# Mutations in a minibinder designed against a DUF3830 domain-containing protein

The target is a DUF3830 domain-containing protein from the PVC group.

Target sequence: MPRQFEIVFARSGVTVVAELLEEAAPITCENFWNALARPVTDTLHHGGETGPEMWVFVPPPAEELPYENATVFPEHGDVLYYHYRQPPTRDGVMVYDIGIYWDRGQSKLKQGWIPGNLFARVTGREQIKLLRAEAGRLLTEGEGRVTLRRLAACGPRRPER

Starting binder sequence: SKELKVDVDDPEKQKKIDDFLKEKRKKIEAFKKRMRELRGASEEERAKVERAFLKELYKRVREFDKELGADRMLSYFVYAAVKVMLES

Backbone model:
Amino acid sequence: MPRQFEIVFARSGVTVVAELLEEAAPITCENFWNALARPVTDTLHHGGETGPEMWVFVPPPAEELPYENATVFPEHGDVLYYHYRQPPTRDGVMVYDIGIYWDRGQSKLKQGWIPGNLFARVTGREQIKLLRAEAGRLLTEGEGRVTLRRLAACGPRRPER
Amino acid sequence: SKELKVDVDDPEKQKKIDDFLKEKRKKIEAFKKRMRELRGASEEERAKVERAFLKELYKRVREFDKELGADRMLSYFVYAAVKVMLES
Repeated sequence: MPRQFEIVFARSGVTVVAELLEEAAPITCENFWNALARPVTDTLHHGGETGPEMWVFVPPPAEELPYENATVFPEHGDVLYYHYRQPPTRDGVMVYDIGIYWDRGQSKLKQGWIPGNLFARVTGREQIKLLRAEAGRLLTEGEGRVTLRRLAACGPRRPER
Repeated sequence: SKELKVDVDDPEKQKKIDDFLKEKRKKIEAFKKRMRELRGASEEERAKVERAFLKELYKRVREFDKELGADRMLSYFVYAAVKVMLES
């Protein structure tokens, strides 16, 4: 069973679950999972030219990531991993984010297409409705906070227990 | 450090970025002072002030992104620099 992580929207308290695409993007998945050894909380931004994207900075990976399962045409529920490098300097800085798409998007800027590693997916009609509601809040109320955290393998406490 | 440098090869873009970040540092410092003055205010009042500031701040970052000609890599470094200022 693929590993899963939670996306927790602080403003509403809503949680959605994303499933890692372990076979399609193994290196990206492993490095992202390791970055969530502790929960990651940061500002949730909305995309501009990419369309229906919510995005958040994430901690750097332990290794340089190759393109894996990369796409410029994300669909609803797709989670893409992006990395960017400033122009070279001795102390060159990299930044990293994930883009969470609530509808069909284009990972494109005026200067060209920017592929992202499609490494996770939020699935199911109810979860997509929740994503779209959160996107609505983001677009009308402005930036909020989001927490990314590993989902426990056994999930929530069972009634029998 | 308390500041992320945004470094580009284009001197004209570099000046625009430097000026923008300088202006935002001033606004962020004023916001932090305002929040300290509101320590006695209700959580609702403090949250309202914070939401309004962050909404306007990131609206201006997105507007600046468009002015730069939609260089997404550069725009994300500007977002990162603003984040460092807020957290410092």

All structures and effects on binding described here are predicted by computation, and none has been measured.

## Valine in place of Met73

Valine in place of the binder's Met73 is strongly disfavored by the calculation. In the starting design, this helix 3 methionine lies against the target's Tyr84, and the variant yields no reliable binding pose. The shorter side chain may fail to reach the ring in this setting, but no new contacts are available to check that. The starting sequence remains the working design.

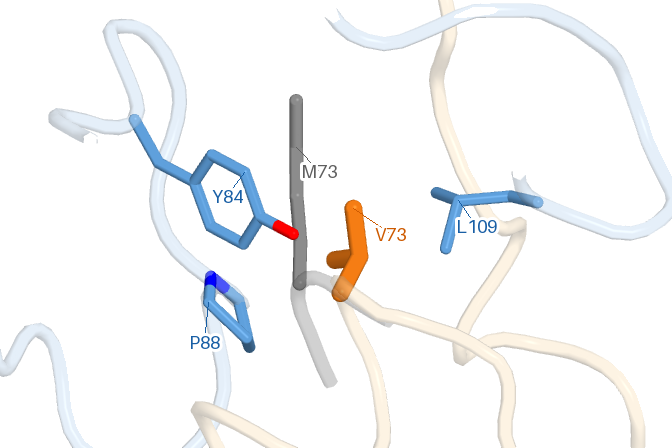
Valine in place of binder Met73, near target Tyr84, Pro88 and Leu109, with the old side chain gray, the new one orange and target residues blue. Dashes in these pictures mark polar contacts in a single prediction; the description keeps to bonds found in a majority of the models.

## Histidine in place of Arg62

With histidine in place of Arg62, in helix 2, the binder is much less likely to bind, by the model. The arginine forms a salt bridge with target Glu143 and both rests against and hydrogen-bonds to target His46. The variant cannot be placed with confidence, plausibly because histidine is shorter and mostly uncharged. Arg62 stays.

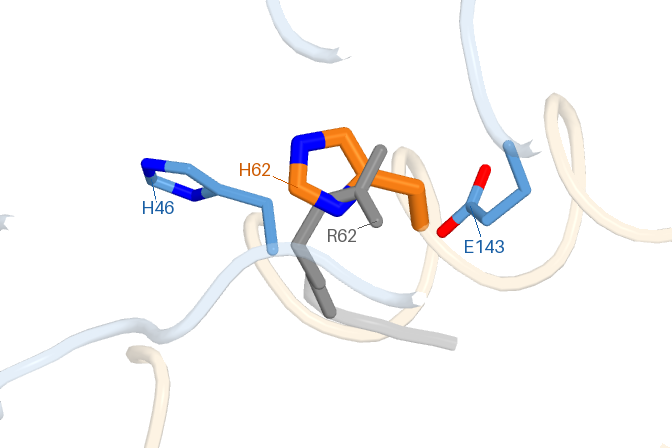
Histidine in place of binder Arg62, with target His46 and Glu143.

## Arginine in place of Lys83

Arginine in place of the binder's Lys83 is predicted to weaken binding greatly. This helix 3 lysine pairs with target Asp42 and lies against target Phe57, whereas the variant has no dependable pose. Since the positive charge is preserved, the broader tip of arginine may be a poor fit here. The mutation is dropped.

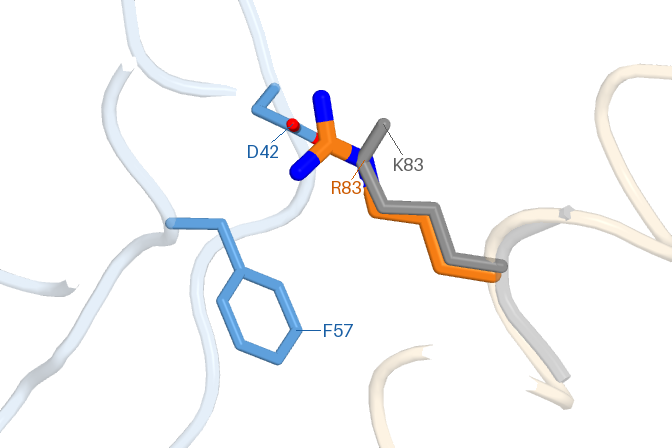
Arginine in place of binder Lys83, with target Asp42 and Phe57, the variant overlaid on the earlier design's pose.

## Alanine in place of Leu4

The calculation disfavors alanine in place of Leu4. From a loop near the binder's N-terminus, the leucine makes a hydrophobic contact with target Val93. Alanine is probably too small to maintain it, although the variant's pose is too uncertain to tell. Leu4 is retained.

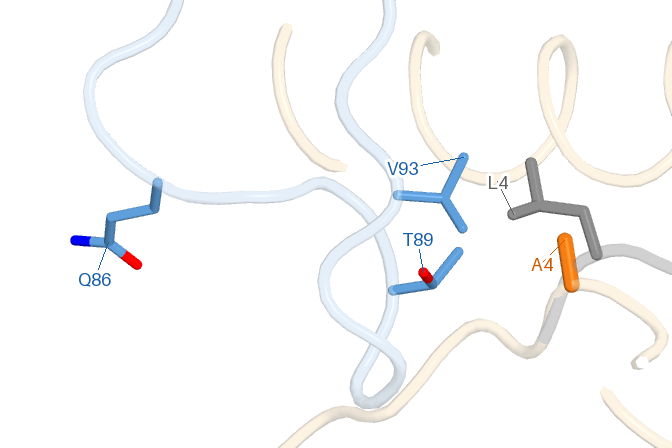
Alanine in place of binder Leu4, with target Gln86, Thr89 and Val93.

## Valine in place of Tyr76

Valine in place of the binder's Tyr76, in helix 3, is predicted to strengthen binding greatly. The tyrosine touches target Trp55 and Tyr84, and valine keeps both contacts while adding target Phe57. A bulky, rigid ring may sit awkwardly among these aromatic residues, where a compact side chain lets the helix settle. This variant becomes the working design.

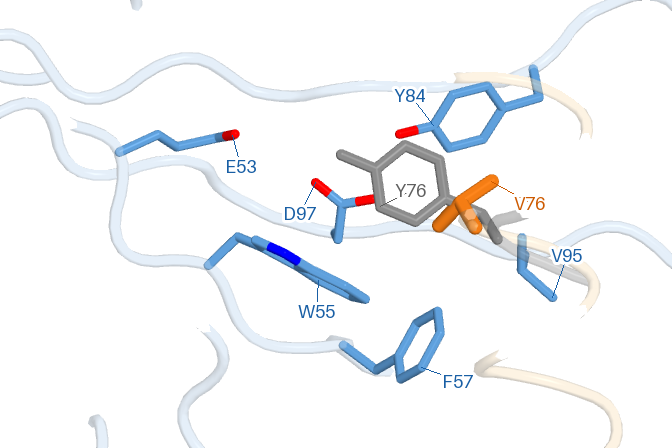
Valine in place of binder Tyr76, with target Glu53, Trp55, Phe57, Tyr84, Val95 and Asp97.

## Serine in place of Arg62

Serine in place of the binder's Arg62 is heavily disfavored by the calculation. Arginine still engages target His46 and Glu143 in the working design, while the variant finds no convincing pose. Serine can form hydrogen bonds, but it presumably lacks the reach and charge needed here. The working design is unchanged.

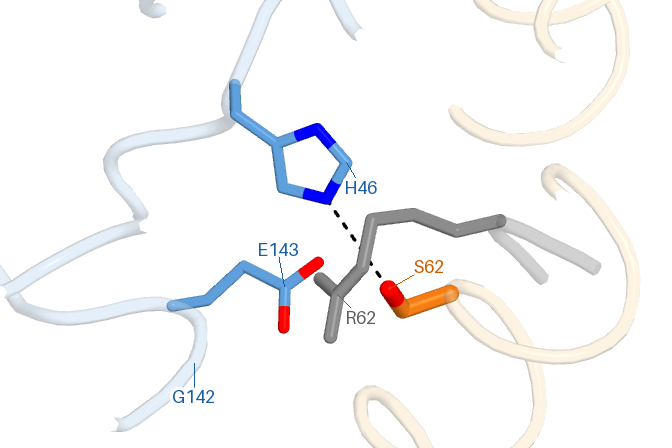
Serine in place of binder Arg62, with target His46, Gly142 and Glu143.

## Valine in place of Asp71

By the model, valine in place of Asp71 makes the binder less likely to bind. The aspartate, in the loop just before helix 3, only grazes target Leu109 and Gln111, and valine sits more firmly against Gln111. These contacts do not explain the decline. Aspartate often stabilizes the start of a helix, so the cost may lie within the binder. Asp71 is kept.

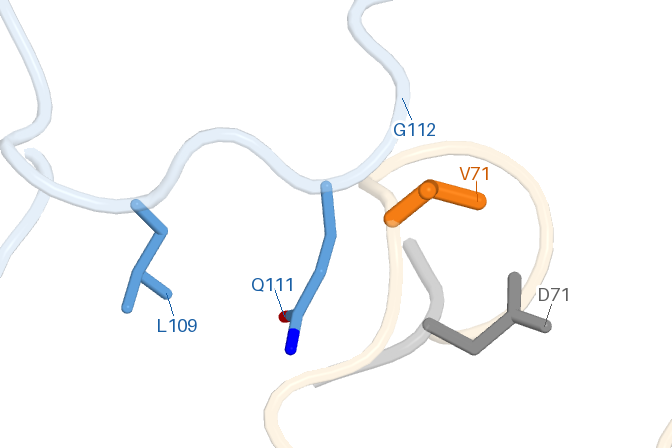
Valine in place of binder Asp71, with target Leu109, Gln111 and Gly112.

## Valine in place of Met73, with Val76 present

Valine in place of the binder's Met73, now made alongside Val76, is favored by the calculation. Methionine here touches target Tyr84 and Pro88. Valine preserves both contacts and adds target Ile114, although binder Asp7 loses its salt bridge with target Arg90.

The same mutation is strongly disfavored alongside Tyr76, so its effect depends on the residue about one helical turn away. Removing that tyrosine may seat helix 3 so that a short side chain at position 73 can reach the hydrophobic surface. The working design now carries Val73 and Val76.

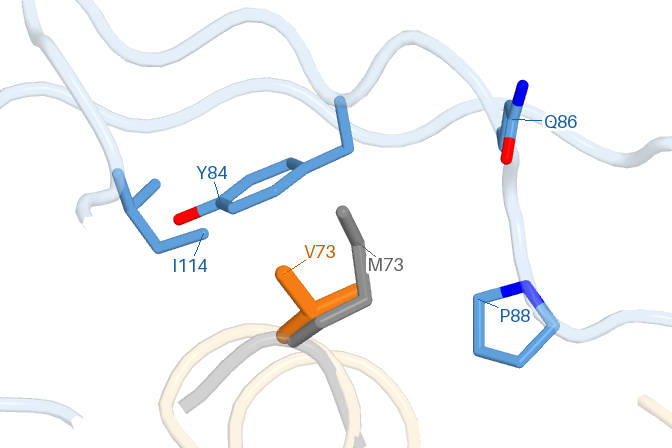
Valine in place of binder Met73, with target Tyr84, Gln86, Pro88 and Ile114.

## Methionine in place of Phe77

Binding is predicted to weaken with methionine in place of the binder's Phe77, in helix 3. The ring contacts target Tyr84, Pro87, Pro88, Thr89 and Val95, and methionine gives up Tyr84 and Pro87. Binder Lys5 and Asp7 also lose backbone hydrogen bonds to target Arg90 and Pro88, and polar contacts gained elsewhere, including the restored Asp7 salt bridge, apparently do not compensate. A broad ring seems to fill this site better than a flexible chain. Phe77 stays.

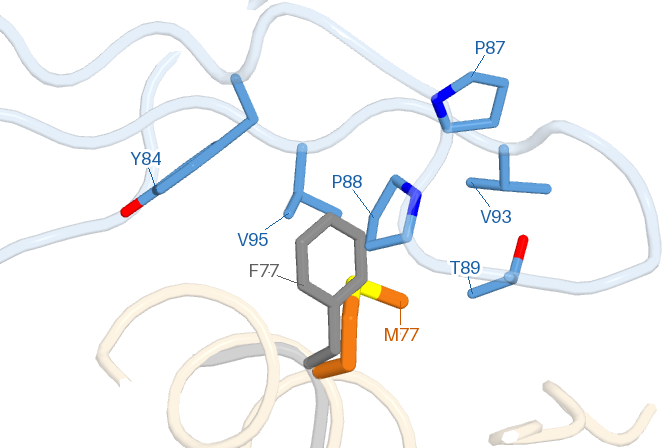
Methionine in place of binder Phe77, with target Tyr84, Pro87, Pro88, Thr89, Val93 and Val95.

## Glycine in place of Arg62

Glycine in place of Arg62 leaves the binder far less likely to bind, by the model. The arginine's contact at this stage is its salt bridge with target Glu143, and the variant gives no trustworthy pose. Glycine removes the charged side chain and may also loosen helix 2. It is not adopted.

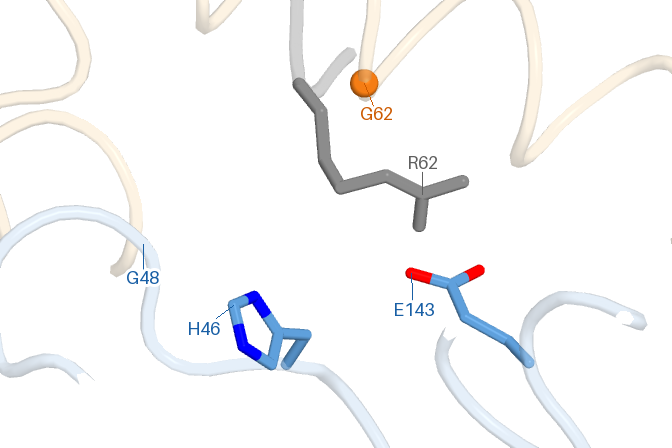
Glycine in place of binder Arg62, with target His46, Gly48 and Glu143.

## Arginine in place of Lys55

Arginine in place of the binder's Lys55, in helix 2, leaves predicted binding essentially unchanged. Both side chains lie against target Glu141, and arginine adds hydrogen bonds to the backbone of target Thr140 and Glu141. These may offer little over hydrogen bonds with water. The working design keeps Lys55.

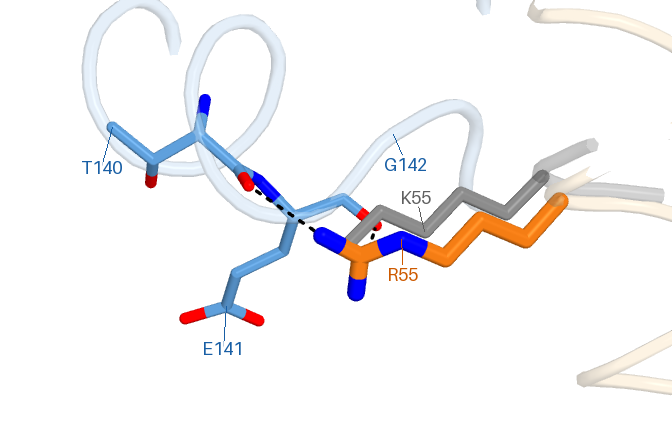
Arginine in place of binder Lys55, with target Thr140, Glu141 and Gly142.

## Tyrosine in place of Arg62

The calculation strongly disfavors tyrosine in place of the binder's Arg62. Tyrosine cannot replace the salt bridge with target Glu143, and no reliable pose emerges. Small and large substitutes fare similarly, which points to the positive charge they lack more than to size alone. Arg62 is retained.

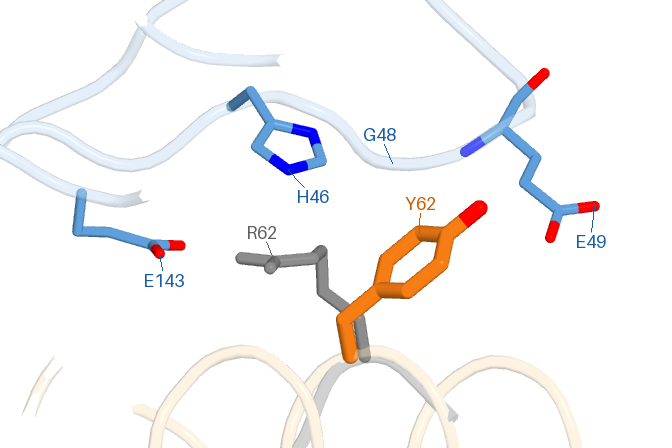
Tyrosine in place of binder Arg62, with target His46, Gly48, Glu49 and Glu143, the variant overlaid on the earlier design's pose.

## Methionine in place of Tyr58

Methionine in place of the binder's Tyr58, in helix 2, is predicted to weaken binding substantially. The tyrosine rests against target Thr43, His45 and Glu143, whereas methionine only brushes Glu143. Binder Lys55 also leaves target Glu141, and binder Arg72 trades target Tyr82 for Thr50 and Trp55. The ring probably spans this patch in a way that methionine cannot, and it stays in the working design.

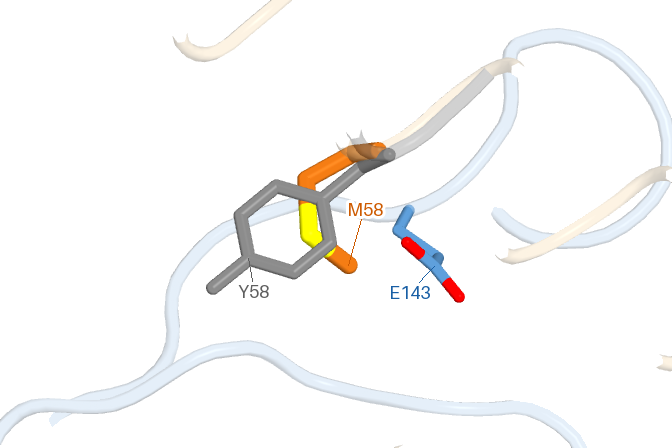
Methionine in place of binder Tyr58, with target Glu143, the old binder overlaid on the new pose.

## Arginine in place of Val76

With arginine in place of Val76, the binder is more likely to bind, by the model. Valine touches target Phe57 and Tyr84 in the working design. Arginine lies along target Trp55 and Tyr84, hydrogen-bonds to Tyr84, and forms salt bridges with target Glu53 and Asp97. Elsewhere, binder Lys55, Asp71 and Arg72 gain contacts, while the N-terminal loop loses some.

The site thus accepts a large residue. Unlike tyrosine, arginine has a flexible stem that can presumably slip past the aromatic rings and deliver a charge to the acidic pair. The working design now carries Val73 and Arg76.

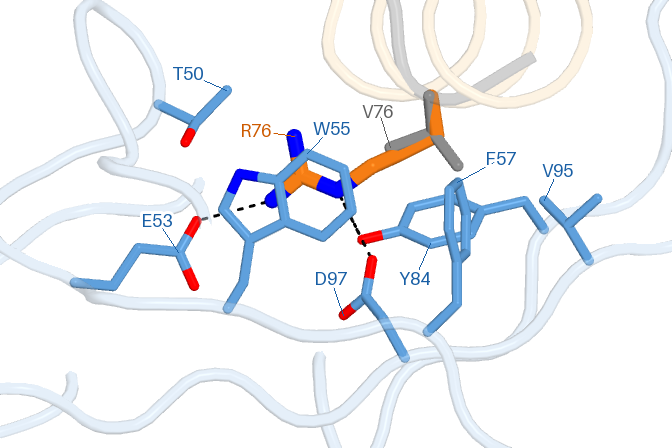
Arginine in place of binder Val76, with target Thr50, Glu53, Trp55, Phe57, Tyr84, Val95 and Asp97.

## Glutamine in place of Arg76

Glutamine in place of the binder's Arg76 is predicted to weaken binding sharply. It still touches target Trp55 and Tyr84, but a hydrogen bond to target Asp97 replaces arginine's salt bridges and its hydrogen bond to Tyr84. Binder Arg72 picks up a salt bridge with Asp97 and binder Arg62 regains target His46, while contacts with target Glu49 and Thr50 are lost. A neutral amide appears to be a poor substitute for a positive charge beside the acidic pair. Arg76 is kept.

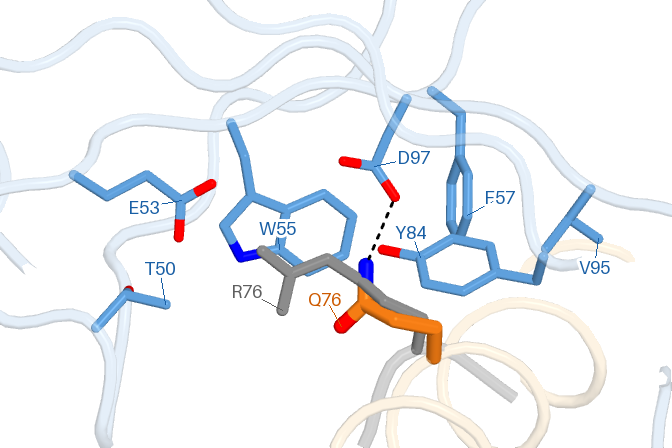
Glutamine in place of binder Arg76, with target Thr50, Glu53, Trp55, Phe57, Tyr84, Val95 and Asp97.

## The final design

The best design overall has valine in place of Met73 and arginine in place of Tyr76. The calculation favors it strongly over the start, and its interface is predicted with confidence.

Final binder sequence: SKELKVDVDDPEKQKKIDDFLKEKRKKIEAFKKRMRELRGASEEERAKVERAFLKELYKRVREFDKELGADRVLSRFVYAAVKVMLES

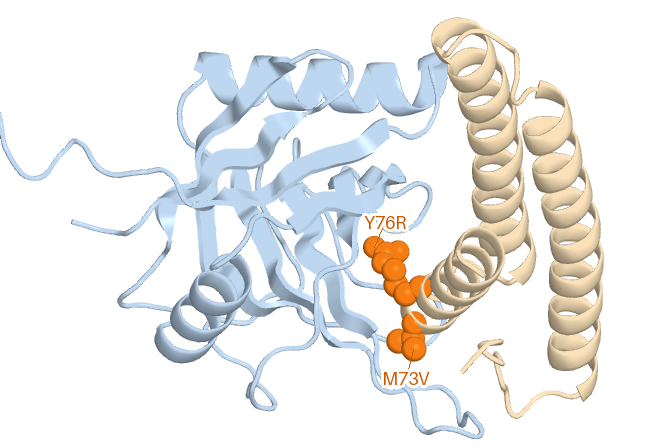
The final complex, with the target pale blue, the binder pale orange and the side chains that differ from the start as orange spheres.

## What the target wants from a binder

The predictions favor a binder whose helix 3 covers the target's aromatic surface and pairs with the acidic residues around it. At binder position 76, arginine does best, reaching target Glu53 and Asp97 alongside Trp55 and Tyr84. Valine is favored over methionine at position 73 once Tyr76 has given way to valine. Phenylalanine suits position 77, against target Tyr84, Val93 and Val95, and lysine suits position 83, opposite target Asp42. Binder Arg72, Tyr79 and Ala80 also sit in this interface, but are untested.

On helix 2, the predictions favor binder Arg62 opposite target Glu143 and binder Tyr58 against target His45, while position 55 accepts lysine or arginine. In the binder's loops, Leu4 is preferred to alanine and Asp71 to valine.

The choices to avoid, by the model, are uncharged residues at binder position 62, tyrosine or glutamine at 76, methionine in place of the rings at 58 and 77, and arginine at 83. An added contact or a preserved charge does not guarantee a good prediction, and a disfavored mutation can be worth revisiting after a neighboring residue changes.